User: An arginine stands out on a helix of this iron dependent repressor, beside a hydrophobic patch. How does a 63-residue minibinder meet that site?

Target: MTSRLPDDATAAADVADGERTISLSEGRYLCGLLQLTLAGEPPVGTTELAAHLGVSAASVTETIDGFERRGLVAHEPYCGAELTERGESAAREFRWRQCTVQQFFEHTSGVQLRDDQAYRIGRLLSEADVRALCEFDDQPCLGRCEETSVDGCHVLAT

Starting binder: MKSSKKSRILRLIEILMKLRYEIKQLVDDDGDEEYEEILEKFDKVFDKILEAFLSILEEFERE

Predicted complex (target, then binder):
């Protein structure tokens, strides 16, 4: 409501509240960018991301342009996209929620959730709720995902 | 100590009940088919988790 002050921490608040202002579809794009970045090197090409997500290149370009306007992605012409620090934080927040939900269901009952199912459940939970699931299940990632490589995290490796 | 563990278990039950209610509303309101499969998986998990929680709470009563 107080968006009259453009230089306050609005952009940081957007990243901090990313699950509520970032759609499920946008979350898939950010997580895809993170996964491809960790598996290789930035920048990530639009064709590569489109193939990874199973969407058209036009959809990728449109979404990446929106992320760039929001400061979540730096877009290199002809080279692709790279997550900014804010974009990486948002992607890792989404990933943390997804991982926590998937592990909780698997560890407590053996039920496996697809990535899209875990995203949908995680979006319905507050940060405090996700933390409570994580602390109960004694999961190794208490808080936002800090993994820096695919090899170091069993969830990212799958 | 006992109070802390019981409080955490009750918090989780509350989270699971709220989540189930929200997912069911998504299914009922507009027939969101993607949430129907999620609800089925959730119901299986909910029953198992509730059984485990009730068993743990029963142990607390003996102390």
């Amino acid at each position: 409501m107080t968006s009259r002050l453009p230089d306050d921490a609005t952009a940081a608040a957007d990243v901090a509240d990313g699950e509520r202002t970032i759609s499920l579809s946008e979350g898939r794009y950010l997580c895809g960018l993170l996964q491809l970045t960790l598996a290789g090197e930035p920048p990530v090409g639009t064709t590569e991301l489109a193939a990874h997500l199973g969407v058209s290149a036009a959809s990728v370009t449109e979404t990446i342009d929106g992320f760039e306007r929001r400061g979540l992605v730096a877009h290199e012409p002809y080279c692709g996209a790279e997550l900014t620090e804010r974009g990486e934080s948002a992607a890792r927040e989404f990933r943390w929620r997804q991982c926590t939900v998937q592990q909780f269901f698997e560890h407590t009952s053996g039920v496996q959730l697809r990535d899209d199912q875990a995203y949908r459940i995680g979006r319905l939970l507050s940060e405090a709720d996700v933390r409570a699931l994580c602390e109960f299940d004694d999961q190794p990632c208490l808080g936002r995902c800090e993994e820096t490589s695919v090899d170091g995290c069993h969830v990212l490796a799958t | 100590m006992k109070s802390s563990k019981k409080s955490r278990i009750l918090r989780l039950i509350e989270i699971l009940m709220k989540l189930r209610y929200e997912i069911k509303q998504l299914v009922d309101d507009d027939g969101d088919e993607e949430y129907e499969e999620i609800l089925e998986k959730f119901d299986k998990v909910f029953d198992k988790i509730l059984e485990a929680f009730l068993s743990i709470l029963e142990e607390f009563e003996r102390e």

Expert: All structures and outcomes here are computed predictions, untested by experiment. Residues numbered above 100 belong to the target, and lower numbers to the binder unless marked otherwise. The arginine, Arg120, meets Glu34, Tyr35 and Ile38 of the binder's second helix, which continues past Phe105 and Val111. The first helix lies against Leu124, Asp129 and Phe136. Each step is compared with the baseline, the best design so far.

User: What do Tyr35Leu, Val45Ala and Ile49Gln do in the second helix?

Expert: Predicted affinity is lower. Position 35 moves from Arg120 to Gln117, Ala45 loses Phe105 and Val111, and Gln49 leaves Thr108. Thinner packing may be responsible, but no single mutation can be blamed.

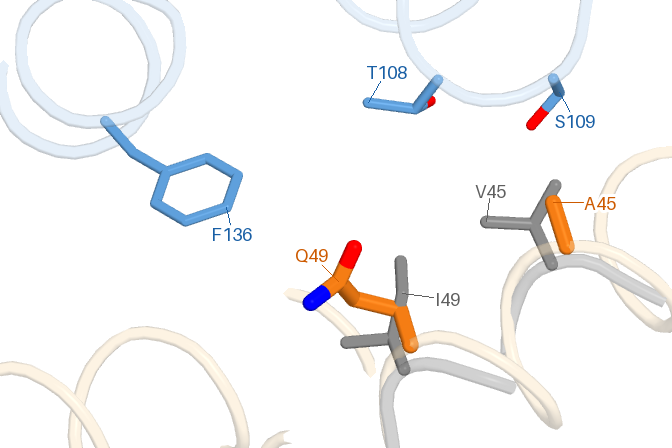
Val45Ala and Ile49Gln near target Thr108, Ser109 and Phe136, with the old binder overlaid on the new pose, old side chains gray, new ones orange and target residues blue. Each close-up shows one of several predicted models, with close polar atoms joined by dashes; the discussion ignores those that don't recur across predictions.

User: And Lys18Ala with Leu26Met, in the first helix?

Expert: The pair ranks higher and becomes the baseline. Ala18 gives up a salt bridge to Asp129, while Met26 rests on Leu124 as leucine does. Leu12 and Val45 both gain contact with Phe104, which may outweigh the lost bridge.

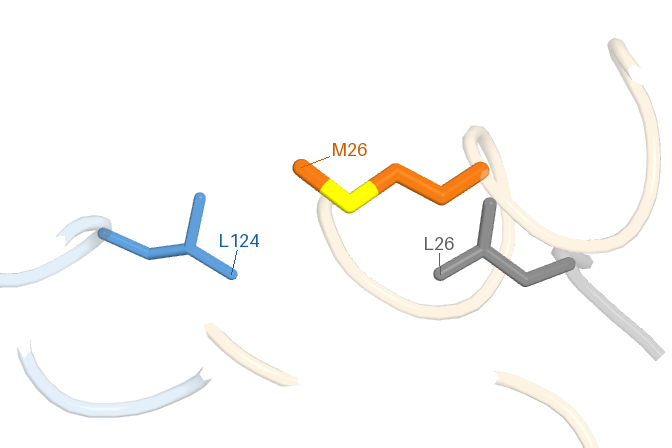
Leu26Met beside target Leu124.

User: What about Gln25Lys, Met26Glu and Ala52Gln?

Expert: Together they are expected to enhance affinity, and all are kept. Glu26 trades packing on Leu124 for a salt bridge with Arg123. Lys25 makes no lasting contact and Gln52 only grazes Phe136, so the charge pair is a plausible, though unisolated, cause.

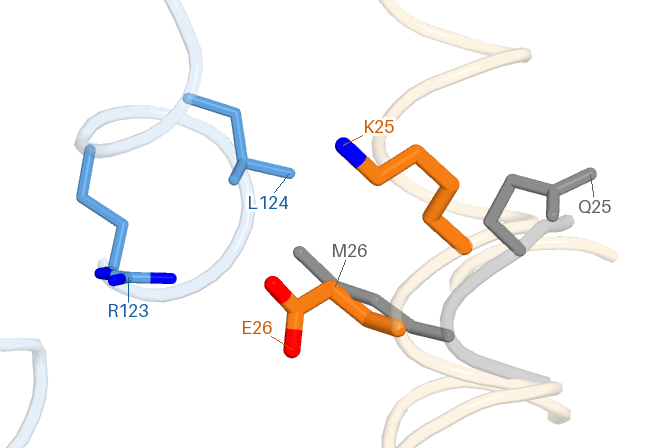
Met26Glu and Gln25Lys near target Arg123 and Leu124.

User: How does Ile15Lys fare?

Expert: Predicted affinity is much lower. Isoleucine lies against Asp129, whereas lysine forms a salt bridge with it and touches Ala132. Partly burying a charge probably costs more than the bridge returns.

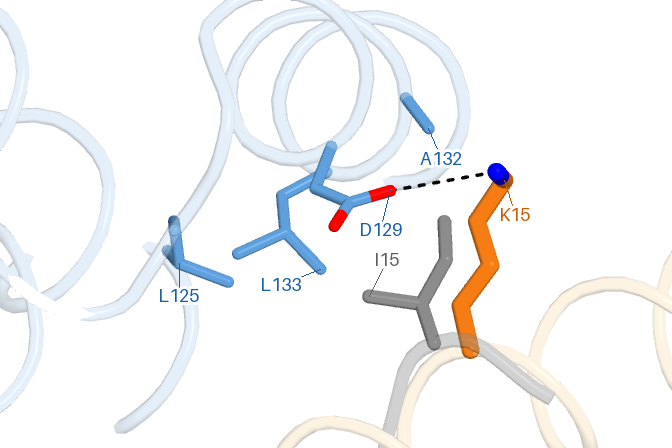
Ile15Lys near target Asp129 and Ala132.

User: What happens with Tyr35Trp and Ile38Phe?

Expert: They are predicted to destabilize the complex greatly. Trp35 keeps Arg120 and adds Gln117, but Phe38 leaves Arg120 and Ile121 for Leu113. The binder shifts, suggesting that the larger side chains do not fit the original arrangement.

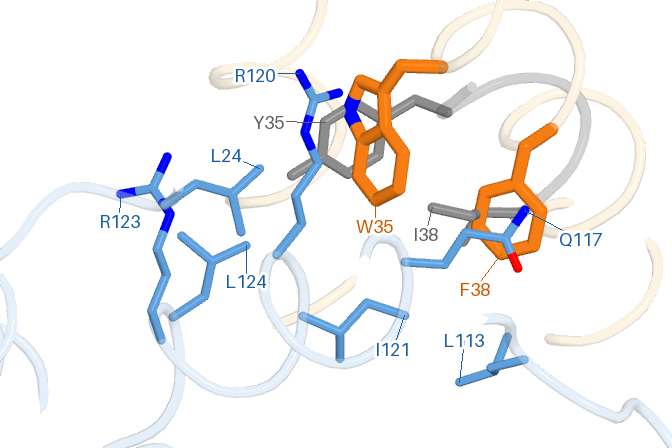
Ile38Phe and Tyr35Trp around target Gln117, Arg120 and Ile121.

User: And Leu12Phe, Ile15Lys and Glu34Ser?

Expert: This step ranks far lower. Phe12 adds Leu133 to its contacts with Phe104 and Phe136, while Ser34 loses the Arg114 salt bridge and hydrogen-bonds to Arg120. Lys15 again pairs with Asp129 and, given its effect alone, could explain the drop.

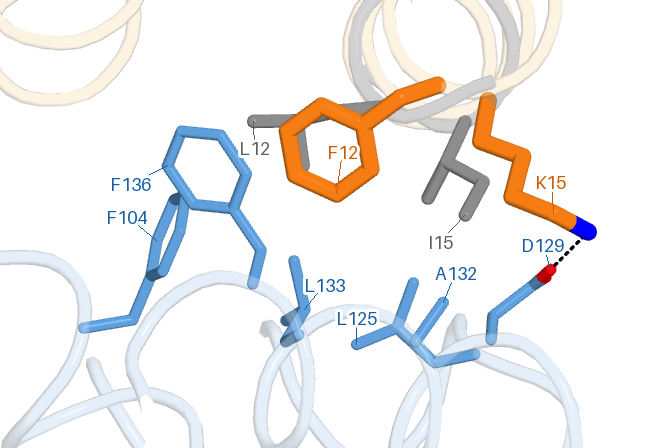
Leu12Phe and Ile15Lys near target Phe104, Asp129 and Phe136.

User: What of Leu19Lys with Tyr35Gln?

Expert: They are expected to reduce affinity sharply, and the binder cannot be placed reliably. In the baseline, Leu19 nestles among Ile121, Leu124 and Leu125, likely a poor home for a charge. The tyrosine ring against Arg120 is removed too.

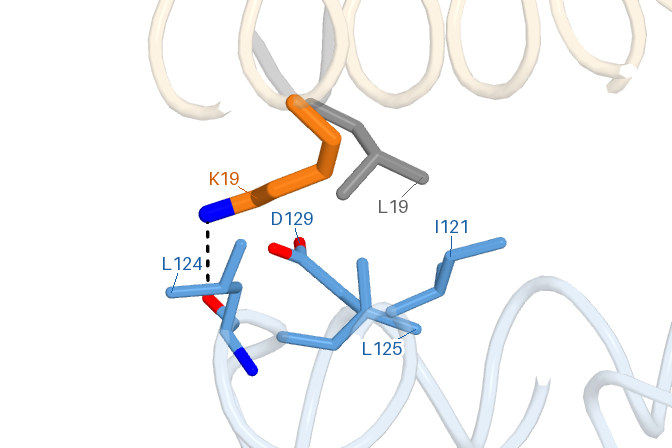
Leu19Lys near target Ile121, Leu124 and Leu125.

User: What does Val45Ala do alone?

Expert: Predicted affinity is higher, making this the baseline. Alanine lets go of Phe104 but keeps Phe105 and Val111. Lys48 gains a hydrogen bond to the Ser109 backbone and Phe53 reaches Phe136, so the smaller side chain may let the helix settle better. The first step includes this mutation too, showing how a group can hide a favorable member.

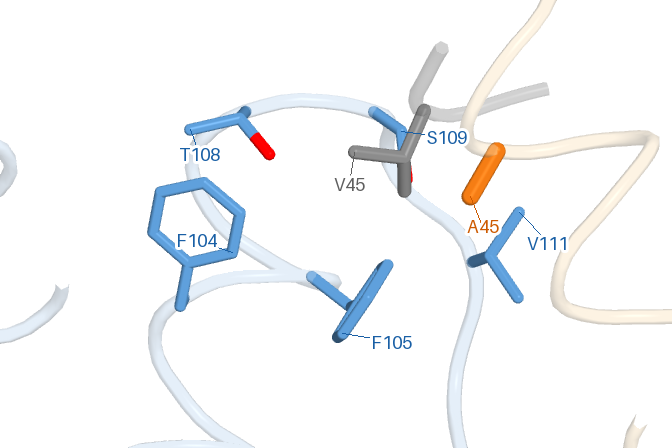
Val45Ala near target Phe104, Phe105 and Val111.

User: How about Glu22Leu, Asp32Ser and Tyr35Ser?

Expert: The design ranks far lower, with no dependable binding geometry. Baseline Glu22 touches Leu124, while Asp32, in the loop, forms a salt bridge with Arg120 and Tyr35 leans on it. Removing both arginine partners may be the main cost.

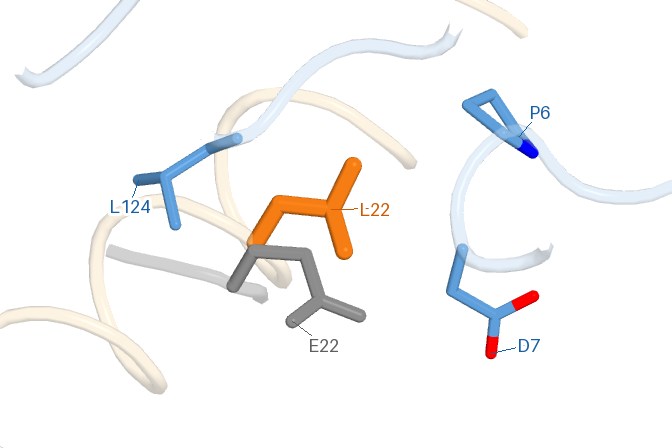
Glu22Leu, overlaid on the earlier pose, near target Pro6, Asp7 and Leu124.

User: And Glu14Phe, Phe42Ile and Lys48His?

Expert: A large loss of affinity is predicted. Position 14 stays off the target, Ile42 keeps Phe105 and adds Ile121, and His48 touches Ser109 without the backbone hydrogen bond. Losing that bond or the ring at 42 could matter.

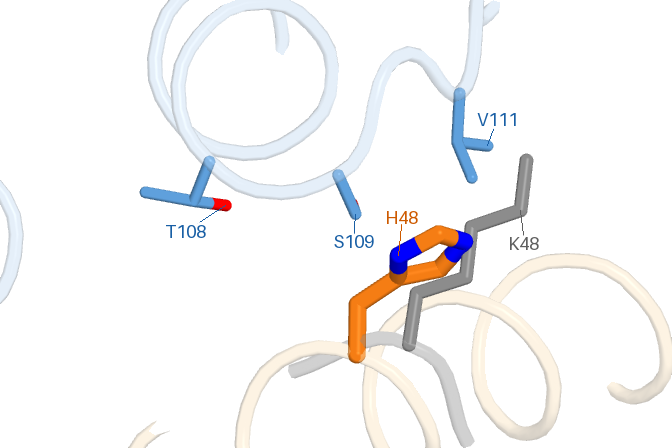
Lys48His near target Thr108, Ser109 and Val111.

User: What does Tyr35Asn do?

Expert: It is expected to reduce affinity. Asparagine hydrogen-bonds to Arg120 instead of packing against it, suggesting that a broad ring suits this arginine better than a small polar group.

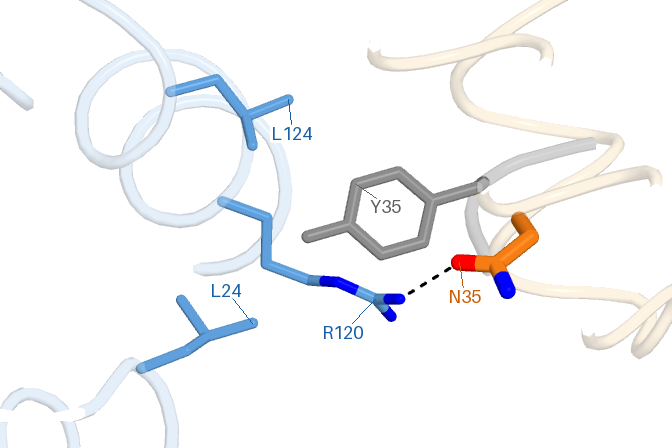
Tyr35Asn near target Leu24, Arg120 and Leu124.

User: What about Phe42Leu, Ala45Asp and Ile49Val?

Expert: Predicted affinity is far lower, and the binder's placement is uncertain. In the baseline these positions cover Phe104, Phe105 and Val111. A carboxylate at 45 is probably unwelcome there, although the smaller side chains at 42 and 49 may contribute.

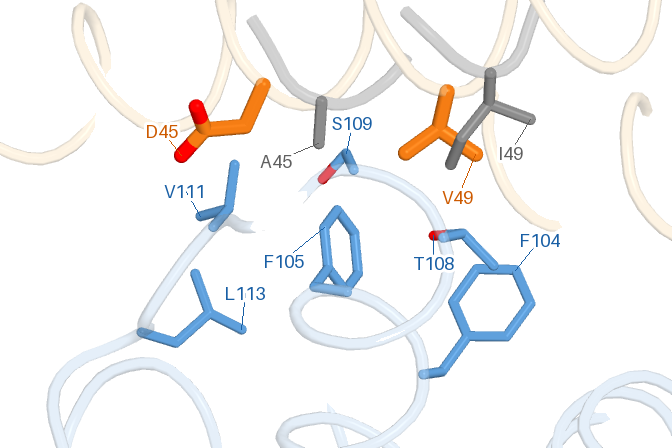
Ile49Val and Ala45Asp near target Phe104, Phe105 and Val111.

User: And Lys48Arg?

Expert: Predicted affinity is essentially unchanged, so lysine stays. Arginine preserves both the packing on Ser109 and the bond to its backbone, so either long donor seems to serve.

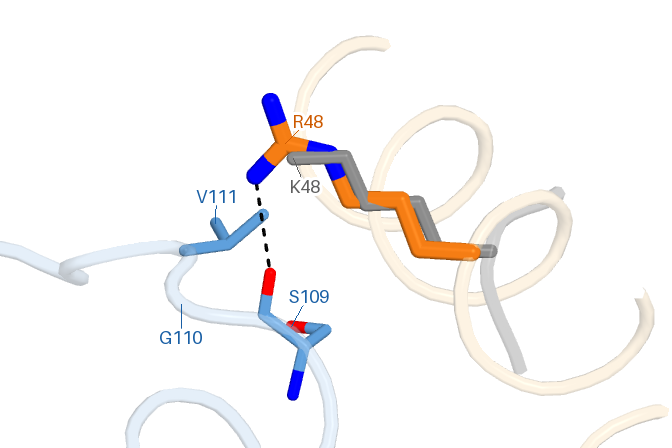
Lys48Arg beside target Ser109, Gly110 and Val111.

User: How do Leu12Asn, Glu37Ala and Phe42Leu fare?

Expert: They are predicted to destabilize the complex severely, leaving no trustworthy pose. Baseline Leu12 touches Phe104 and Phe136, Glu37 bonds with Arg114 and Gln117, and Phe42 meets Phe105. Hydrophobic and polar contacts probably suffer together.

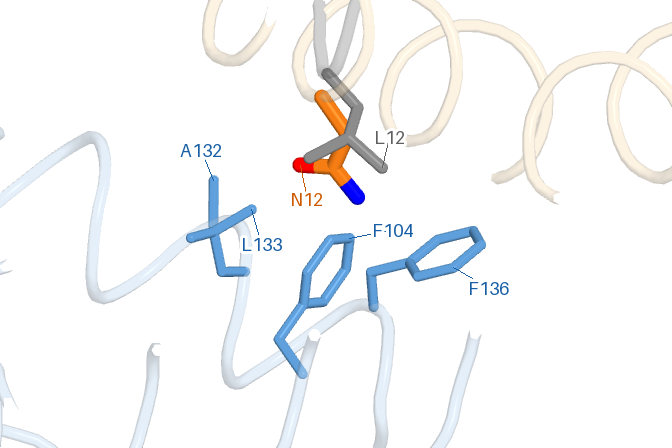
Leu12Asn near target Phe104, Leu133 and Phe136.

User: What of Ala18Val, Ile38Gln and Phe42Val?

Expert: This combination ranks much lower, and its docking is unresolved. Ala18 has no regular target partner, so suspicion falls on making Ile38 polar beside Ile121 and shrinking Phe42 beside Phe105.

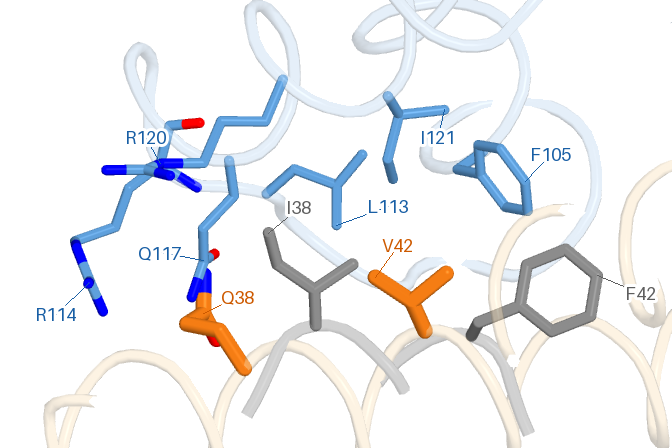
Ile38Gln and Phe42Val, overlaid on the earlier pose, near target Phe105, Gln117 and Ile121.

User: And Ser7Lys with Lys48Arg?

Expert: The pair ranks about level with the baseline, which stands. Neither side chain at 7 engages the target, and Arg48 reproduces lysine's contacts with Ser109.

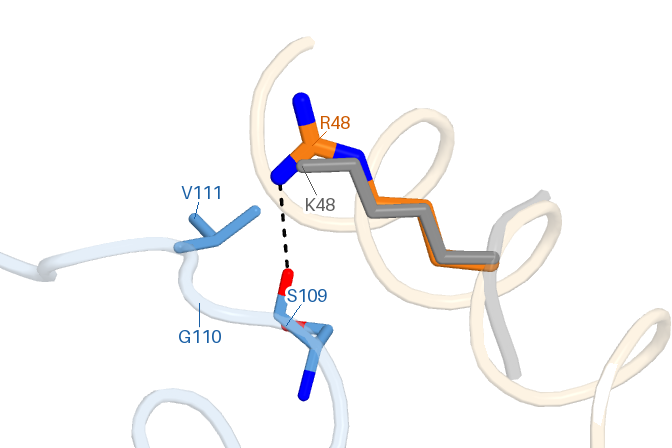
Lys48Arg near target Ser109 and Val111.

User: What happens with Tyr35Leu, Lys41Ala and Lys44Glu?

Expert: Affinity is predicted to fall. Leu35 still touches Arg120, and Glu44 still touches Val111. Ala41, however, loses lysine's hydrogen bonds to Gln117 and the Gln112 backbone along with most of its packing, a likely contributor.

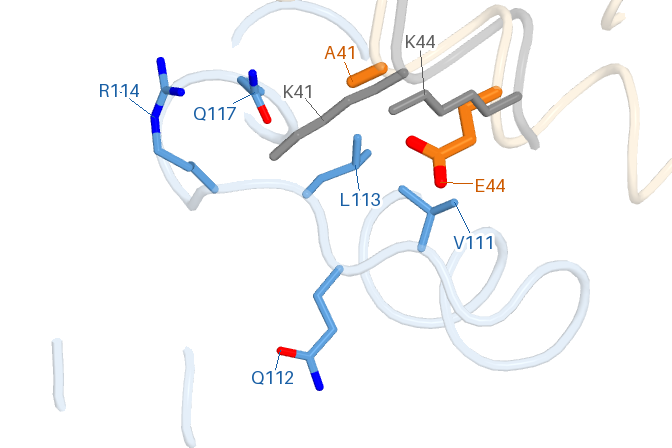
Lys41Ala and Lys44Glu near target Val111, Gln112 and Gln117.

User: How about Tyr35Asn with Lys48Arg?

Expert: This step ranks lower. Asn35 again swaps packing on Arg120 for a hydrogen bond, while Arg48 holds Ser109. The single mutations point to position 35 as the cause.

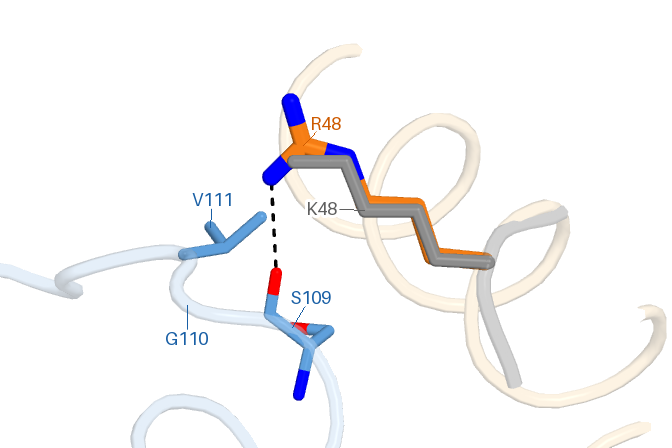
Lys48Arg alongside target Ser109 and Gly110.

User: And Leu19Ile with Lys48Arg?

Expert: They are expected to reduce affinity. Ile19 keeps Leu125 and gains Leu133 but loses Ile121 and Leu124. Arg48 retains its Ser109 contacts and is neutral alone, so the altered branching at 19 is the likely cause.

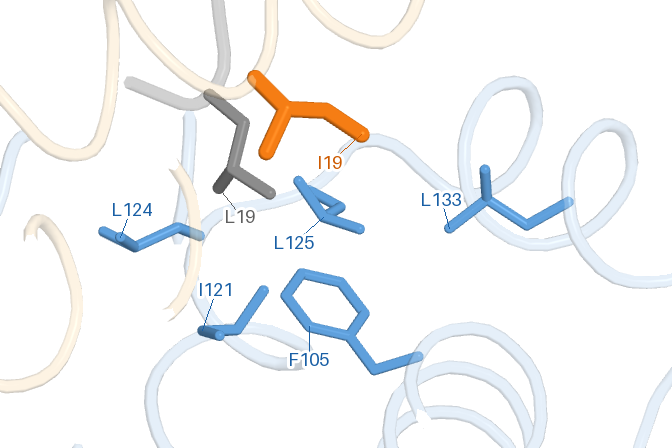
Leu19Ile among target Ile121, Leu124, Leu125 and Leu133.

User: Which design ranks highest overall?

Expert: The one carrying Lys18Ala, Gln25Lys, Leu26Glu, Val45Ala and Ala52Gln. Its predicted affinity is far above the starting binder's and its interface is modelled confidently, though the Glu26 bridge to Arg123 is no longer evident.

Final binder: MKSSKKSRILRLIEILMALRYEIKKEVDDDGDEEYEEILEKFDKAFDKILEQFLSILEEFERE

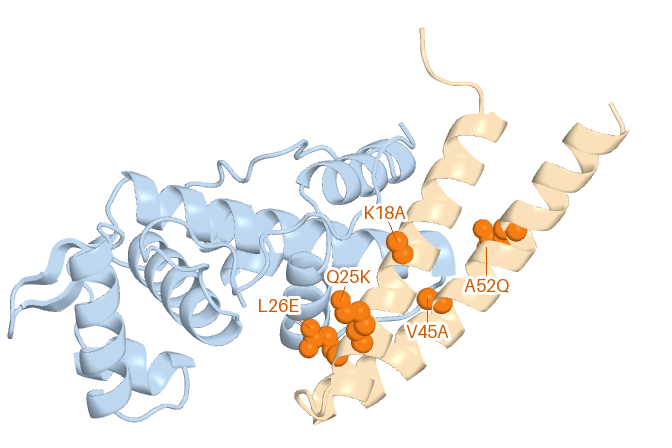
The final complex, with the target pale blue, the binder pale orange and side chains that differ from the start as orange spheres.

User: What does this target want from a binder?

Expert: The predictions favor a closely fitted hydrophobic face. On the first helix, that means Leu12 against Phe104 and Phe136, uncharged Ile15 even beside Asp129, and leucine's shape at 19. On the second, it means Tyr35 on Arg120, Ile38 on Ile121, Phe42 on Phe105, a small alanine at 45 and nonpolar Ile49.

Around that face, they favor acidic residues near Arg114 and Arg120, and long hydrogen-bond donors at 41 and 48 reaching the target backbone. The evidence is clearest at 15, 19, 35 and 45, while most other preferences rest on grouped mutations. They argue against charges at 15, 19 or 45, a small polar replacement for Tyr35, and enlarging 35 and 38 together.